User: The target is the bacterial thiamine biosynthesis protein ThiS.

Target sequence: MQIIWDSPLQMNSLTVGKDTIWHKGMKITDLLIELKETRPVVGVLINGIYVSRSNFDKTKVPDKAHVEFILWREGMSLRELVSYHKEEGYVCAATIDGLLIPENNFDQTTIPRDAVVEFITFVEGG

Starting minibinder, 88 residues: SKELEEFEKFVMSVIEVFIKIFNKFKKYDGSKEKKEKFYNGVKDVAKNVKKILREKAKDSEEMKEIVKEAEKIIDAIVEAIKEKIKKQ

Structure prediction before any mutation:
Amino acid sequence: MQIIWDSPLQMNSLTVGKDTIWHKGMKITDLLIELKETRPVVGVLINGIYVSRSNFDKTKVPDKAHVEFILWREGMSLRELVSYHKEEGYVCAATIDGLLIPENNFDQTTIPRDAVVEFITFVEGG
Amino acid sequence: SKELEEFEKFVMSVIEVFIKIFNKFKKYDGSKEKKEKFYNGVKDVAKNVKKILREKAKDSEEMKEIVKEAEKIIDAIVEAIKEKIKKQ
Repeated sequence: MQIIWDSPLQMNSLTVGKDTIWHKGMKITDLLIELKETRPVVGVLINGIYVSRSNFDKTKVPDKAHVEFILWREGMSLRELVSYHKEEGYVCAATIDGLLIPENNFDQTTIPRDAVVEFITFVEGG
Repeated sequence: SKELEEFEKFVMSVIEVFIKIFNKFKKYDGSKEKKEKFYNGVKDVAKNVKKILREKAKDSEEMKEIVKEAEKIIDAIVEAIKEKIKKQ
């Protein structure tokens, strides 16, 4: 899924090693610097796996990985952000800067600029 | 049976999620008011998860017994969070 319509002048997704330079050990922070991305990014999907802002400097980007940037915007809800979550499992809660927000509150919870959002999931067997 | 073993593993993963939530609470550096908001959120997560467990166990007495024990553990974790707020 592309979010280009939220940023019509820029691509929000790419394949490293194809659309941009990749090097061994490249972290998400290195990629953002390479792309000169200055807009607020709330999270990143690496091959569909969500990575929160707090892990950008610790998370290596595999060669040929598909990377999607989730741009923050005023009024963005947790429900909107969790819609990008494509991993198997049930998302039962999130934390915003450490504060627990249960899933049933996602629709009415807005994400502050520069917030660290983490999801809490458990895997269902069916 | 295989179905029961898979259900037991699912229930254990749910309990592990609550242990993770407890550890996040211990690390949460907020005011007492914010910690109480955290606690209220945990109560809601517990309520929602119990509904899921009960639905999955509705047709099996063996699974219902597992859920009953899991709910006791979940309740103990939720109560432990409440007690830590009181000692603040």

Where does the binder sit?

Expert: Its first two helices cover target strands bearing C92, L99, L100, P102, I120 and F122, with polar contacts to E118 and N104. Residues numbered 90 or above are the target's here; lower numbers are the binder's. Every structure and shift in binding is computed, not measured.

User: K50, in helix 2, makes no lasting target contact. Before I order K to I at position 50, does it hurt binding?

Expert: Yes, predicted binding suffers. I50 also stays clear of the target, so contacts don't explain the loss.

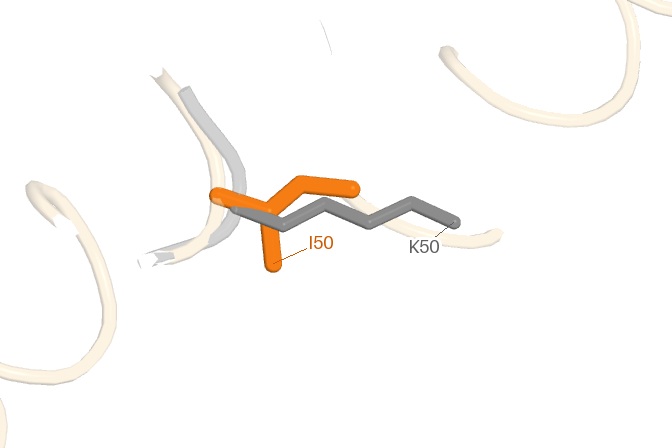
K to I at position 50, old side chain gray and new orange, with no target residue (blue in other close-ups) near enough to draw. Only one of the repeated predictions is pictured each time, with dashes for its possible hydrogen bonds; the text goes by what most predictions agree on, which may be fewer bonds.

User: V45, in helix 2, rests against C92 and P102. Would V to Y at position 45 tighten or loosen the grip?

Expert: Loosen it greatly, by prediction. The mutant has no reliable docked arrangement, perhaps because the ring cannot fit where valine does.

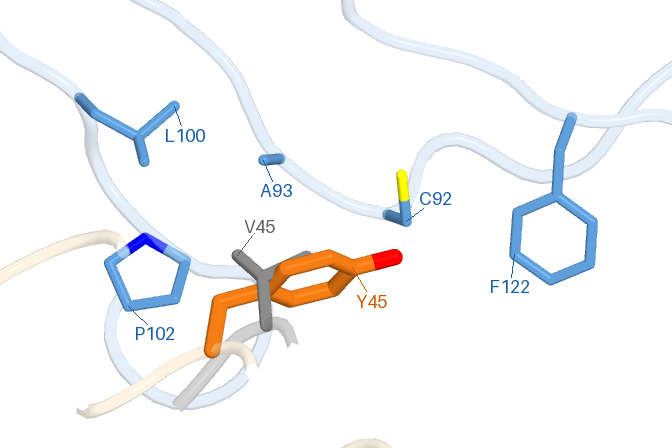
V to Y at position 45, with target C92, A93, L100, P102 and F122.

User: I85, in helix 3, has no stable target contact. Is I to V at position 85 likely to be harmful?

Expert: No, likely neutral. V85 makes none either, so the missing methyl group probably matters little. The working design keeps I85.

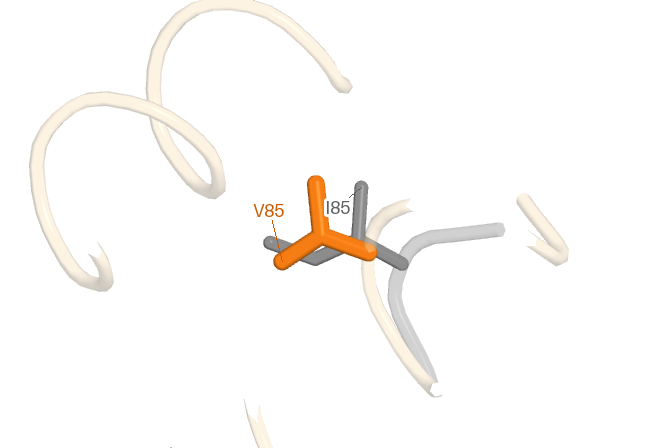
I to V at position 85, with no target residue near enough to draw.

User: Back to V45, against C92 and P102. Before I order V to L at position 45, does it hurt?

Expert: Yes, predicted binding suffers badly. L45 keeps C92 but loses P102. With tyrosine also failing, this spot seems to need valine's compact shape as well as its hydrophobicity.

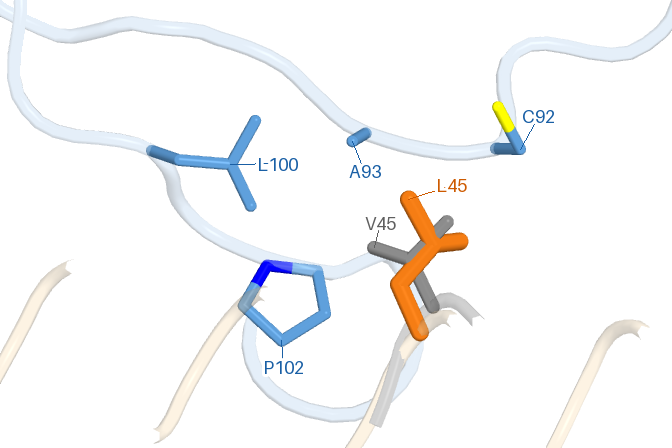
V to L at position 45, with target C92, A93, L100 and P102.

User: Y28, in a loop, lies against G98 and L99. Would Y to V at position 28 tighten or loosen the grip?

Expert: Loosen it sharply, in the model. V28 has no lasting contact. S13 gains a hydrogen bond to the V123 backbone, but F38 loses L99 and V45 loses C92. Valine is probably too short to anchor this edge.

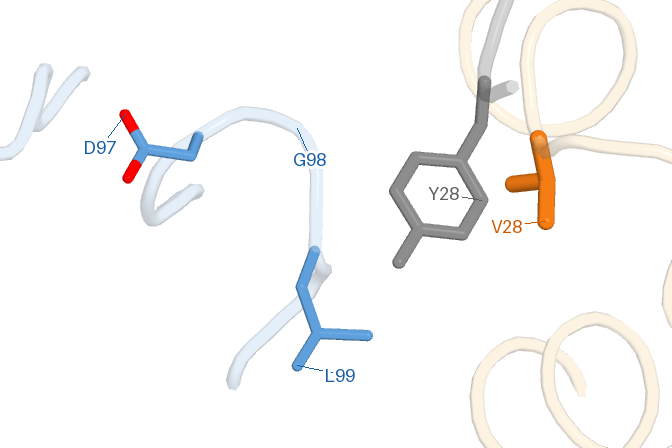
Y to V at position 28, with target D97, G98 and L99.

User: G41, in helix 2, grazes L100 and P102. Is G to D at position 41 likely to be harmful?

Expert: Yes, it is predicted to be very harmful, leaving the binder's placement uncertain. A carboxylate may be both crowded and poorly hydrated against these nonpolar residues.

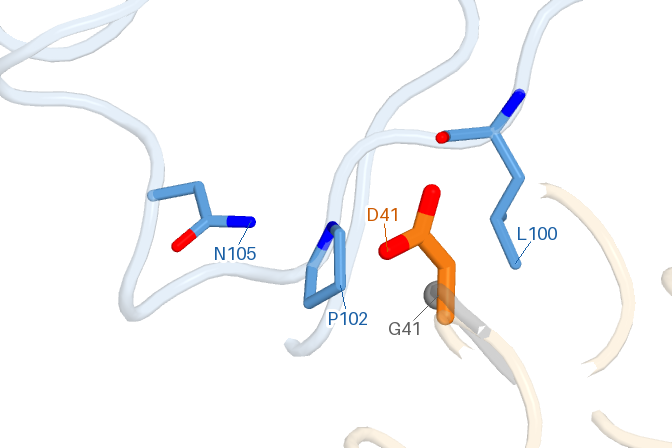
G to D at position 41, with target L100, P102 and N105.

User: K24, in helix 1, forms a salt bridge with E118 and touches I120; I52, in helix 2, meets Y90. Before I order K to R at position 24 with I to V at position 52, do they hurt?

Expert: Yes, computed binding drops. R24 preserves both interactions, while V52 loses Y90. That suggests the shorter valine is responsible, though neither change is isolated.

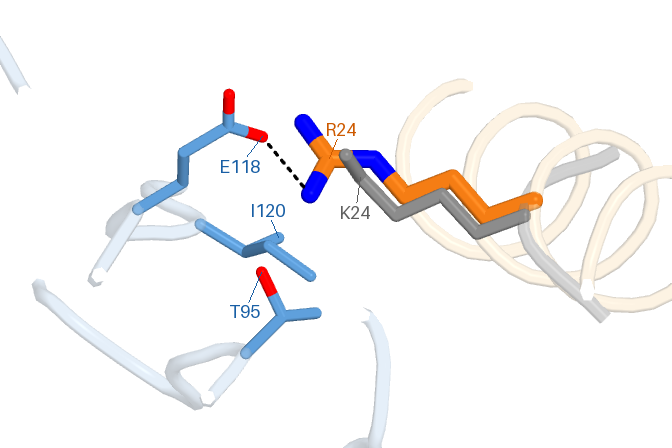
K to R at position 24, with target T95, E118 and I120.

User: K37, in helix 2, brushes L99, and V45 meets C92 and P102. Would K to Y at position 37 with V to Y at position 45 tighten or loosen the grip?

Expert: The predicted grip is much looser, with no dependable placement. Y45 is very damaging alone, so it may suffice to explain this; the effect of Y37 is unclear.

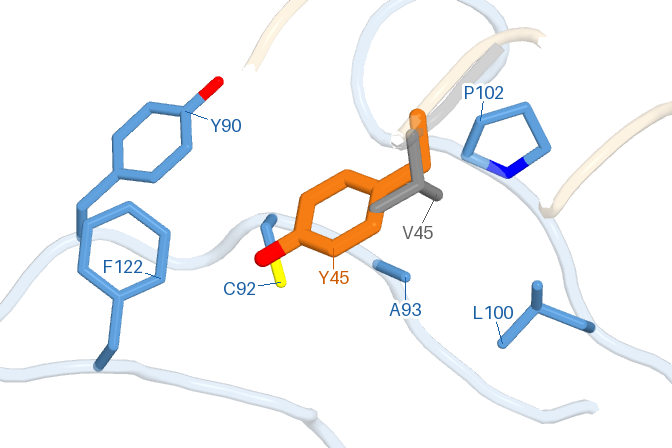
V to Y at position 45, overlaid on the earlier design's pose, with target residues including C92, L100 and P102.

User: V14, in helix 1, touches F122. Is V to I at position 14 likely to be harmful?

Expert: No, the prediction is neutral. I14 still touches F122, which apparently tolerates the extra bulk without benefit. V14 stays.

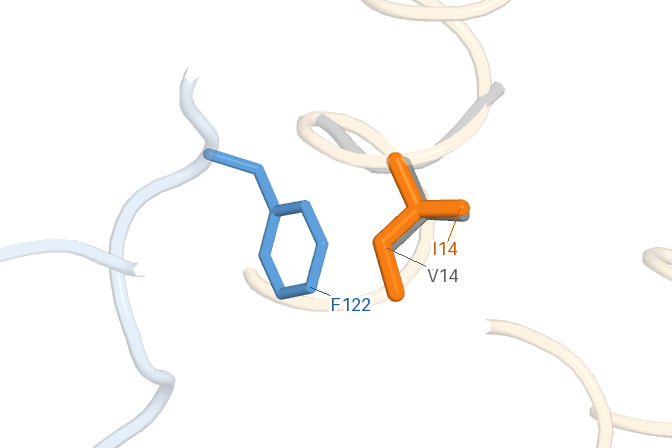
V to I at position 14, with target F122.

User: F10, in helix 1, covers F122, V123 and E124, while I52 meets Y90. Before I order F to Y at position 10 with I to M at position 52, do they hurt?

Expert: Yes, modelled binding falls steeply. Y10 lies on E124 and G125, and M52 trades Y90 for F122. V42 also loses L100, and V45 loses C92. The pair may shift the binder's seating, but the blame cannot be divided.

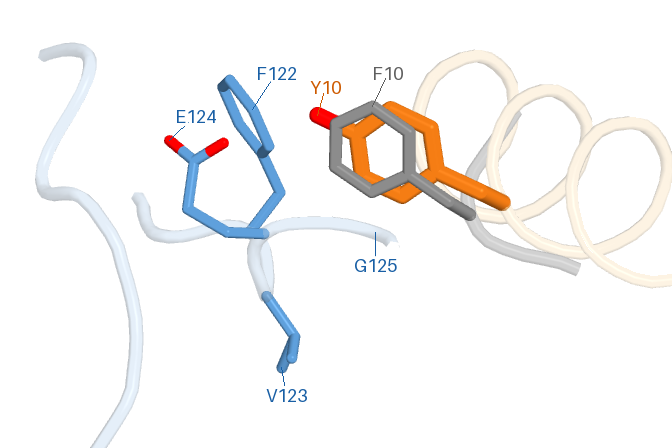
F to Y at position 10, with target F122, V123, E124 and G125.

User: V42, in helix 2, presses on L100. Would V to A at position 42 tighten or loosen the grip?

Expert: Tighten it, by prediction, so A42 enters the working design. It only skims L100, and V45 loses C92, so contacts don't explain the gain. Alanine's greater preference for helices may contribute.

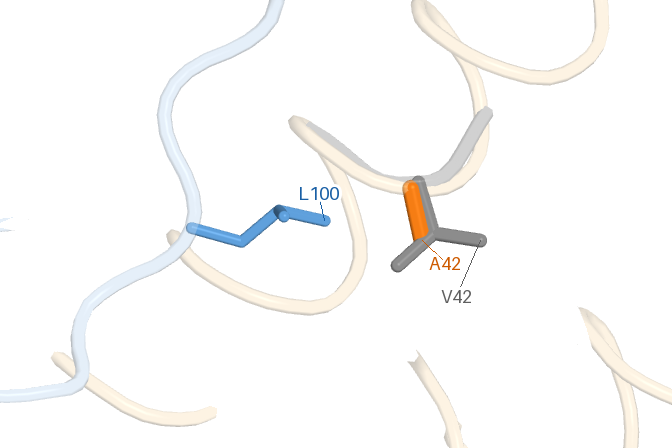
V to A at position 42, with target L100.

User: E6, in helix 1, grazes G126, and F10 now spans F122 through G125. Is E to D at position 6 with F to E at position 10 likely to be harmful?

Expert: Yes, harm is predicted. D6 brushes G125 and G126. E10 loses V123 but keeps the rest and hydrogen-bonds to the G125 backbone. S13 bonds to the V123 backbone, and V17 gains C92 and I120. Losing the phenyl ring may outweigh these additions, though D6 could also cost something.

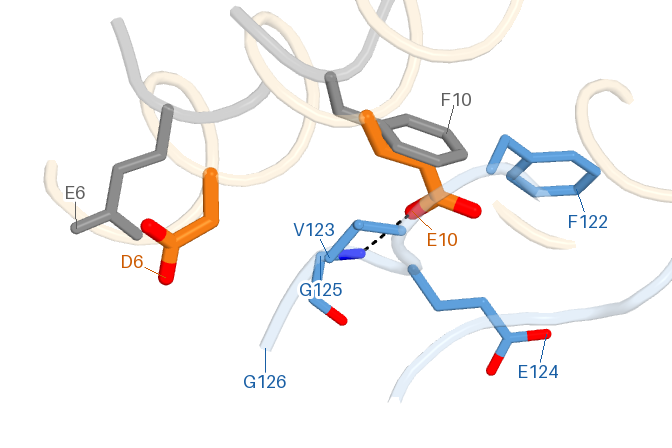
F to E at position 10 and E to D at position 6, with target F122 through G126.

User: D44, in helix 2, sits against P102. Before I order D to P at position 44, does it hurt?

Expert: Yes, binding is expected to weaken. P44 retains P102 and I21 gains I120, but proline probably strains the helix.

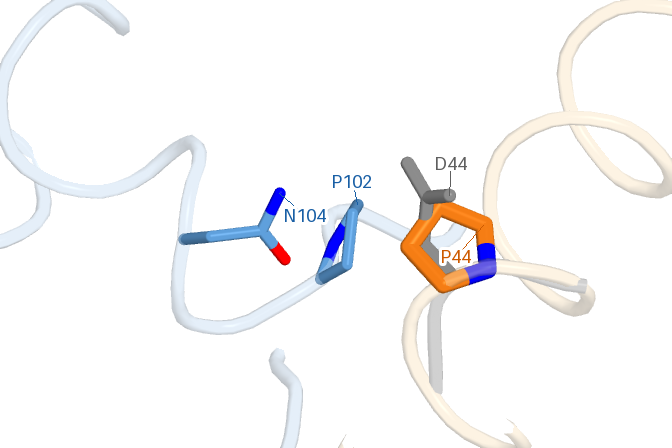
D to P at position 44, with target P102 and N104.

User: From that same P102 contact, would D to N at position 44 tighten or loosen the grip?

Expert: Loosen it greatly, in the prediction. N44 keeps P102 and adds a hydrogen bond to N104, so the contacts leave this loss unexplained.

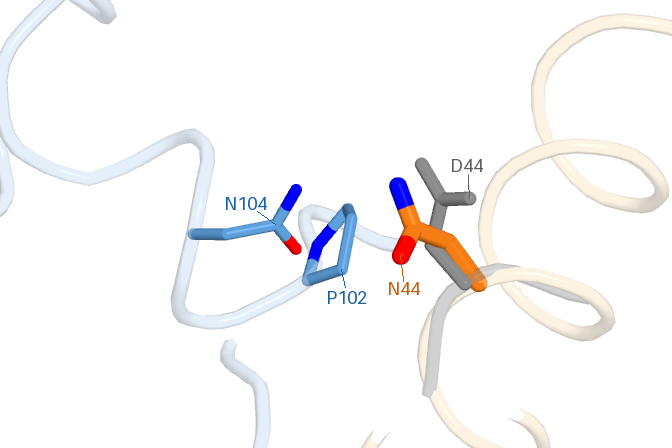
D to N at position 44, with target P102 and N104.

User: F38, in helix 2, nestles against L99 and L100. Is F to R at position 38 likely to be harmful?

Expert: Yes, the predicted harm is severe, and no convincing complex emerges. A charged side chain is probably a poor substitute for a ring beside these leucines.

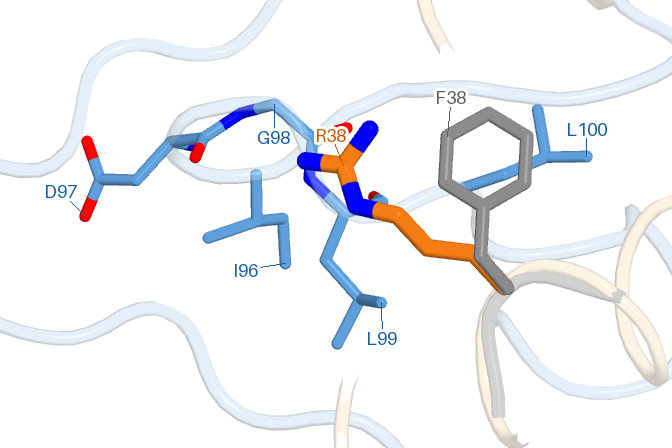
F to R at position 38, overlaid on the earlier design's pose, with target I96 through L100.

User: K24 pairs with E118 and touches I120; G41 skims L100 and P102. Before I order K to Y at position 24 with G to M at position 41, do they hurt?

Expert: Yes, predicted binding suffers. Y24 touches T95, E118 and I120 without the salt bridge, and M41 presses on L100 and P102. V17 gains I120, and V45 gains L100. The lost charge pair, crowding at position 41, or both could be responsible.

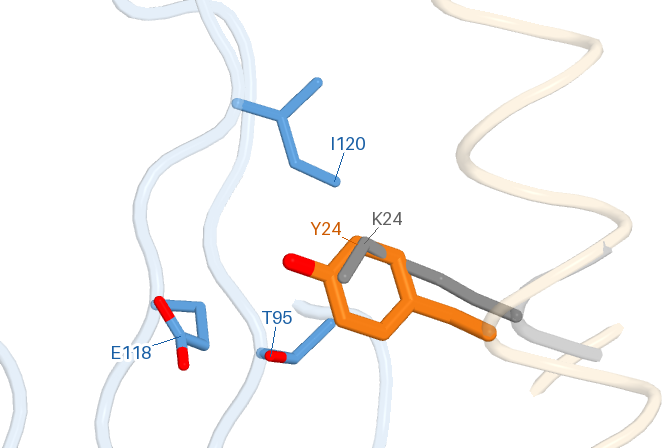
K to Y at position 24, with target T95, E118 and I120.

User: D44 still rests on P102. Would D to E at position 44 tighten or loosen the grip?

Expert: Neither, by prediction. E44 touches P102 and N104 and hydrogen-bonds to the latter, perhaps merely replacing a bond to water. The working design keeps D44.

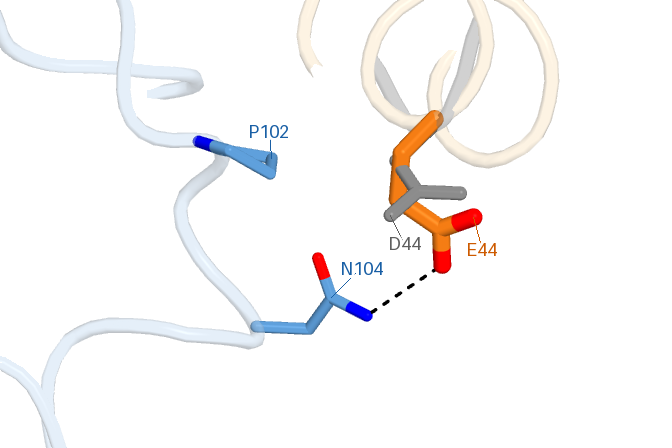
D to E at position 44, with target P102 and N104.

User: V17, in helix 1, meets F122, and D44 meets P102. Is V to A at position 17 with D to Q at position 44 likely to be harmful?

Expert: No, a benefit is predicted, and both join the working design. A17 keeps F122, while Q44 reaches P102 and N104. S13 gains F122 and a hydrogen bond to the V123 backbone, and I21 gains I120. Alanine may let helix 1 settle closer, and glutamine may offer useful reach, but neither can be credited alone.

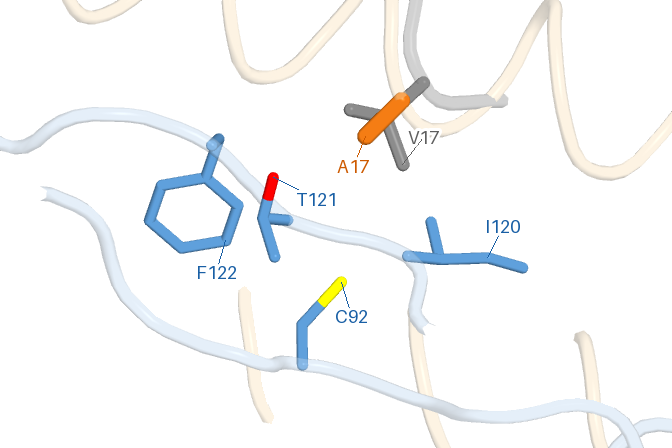
V to A at position 17, with target C92, I120, T121 and F122.

User: E6 only brushes G126. Before I order E to K at position 6, does it hurt?

Expert: No, computed binding is essentially unchanged. K6 makes no lasting contact, so charge at this fringe probably matters little. E6 stays.

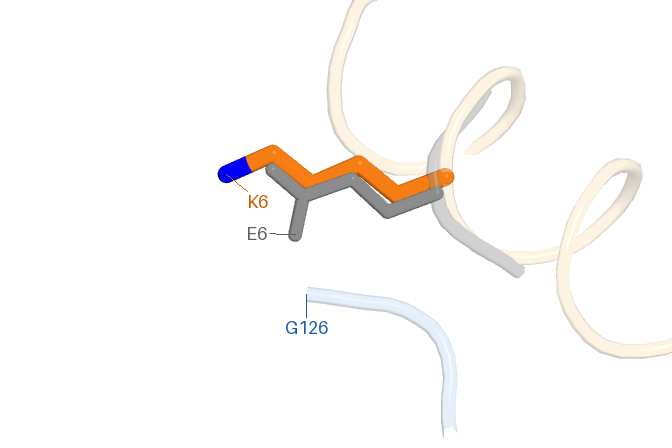
E to K at position 6, with target G126.

User: Which design comes out best overall?

Expert: The one carrying V to A at position 17, V to A at position 42 and D to Q at position 44. Its predicted binding is far better than the starting design's, and its interface is modelled with confidence.

Final sequence: SKELEEFEKFVMSVIEAFIKIFNKFKKYDGSKEKKEKFYNGAKQVAKNVKKILREKAKDSEEMKEIVKEAEKIIDAIVEAIKEKIKKQ

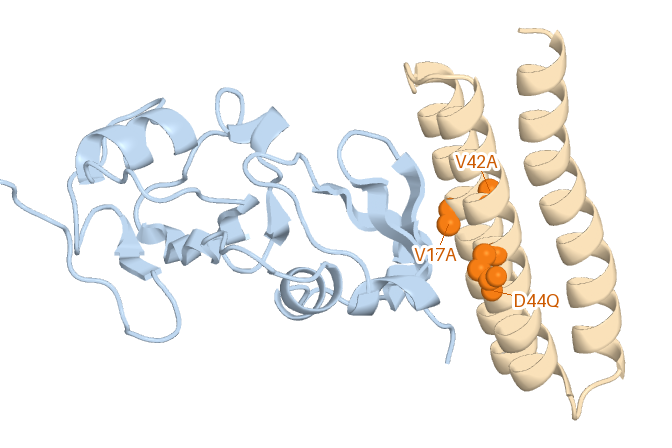
The final complex, target pale blue and binder pale orange, with side chains that differ from the start as orange spheres.

User: What does this target want from a binder?

Expert: The predictions favor a closely fitted, mostly nonpolar face. Binder F10, S13, V14, A17 and V49 surround target F122, while I21 spans L100 and I120. Aromatic Y28 and F38 cover the region around L99, compact V45 fits C92 and P102, and I52 reaches Y90. Among the polar contacts, positive K24 pairs with E118, S13 bonds to the V123 backbone, and Q44 and N48 meet N104.

They also favor alanine at 42 and retaining glycine at 41. The preferences at 10, 17, 24 and 52, and for Q44, are less certain because they rest on paired changes. The predictions argue against enlarging V45, shrinking Y28, placing charge at 38 or 41, and using proline or asparagine at 44. Extra contacts alone are a poor guide, since several mutants gain them while predicted binding weakens.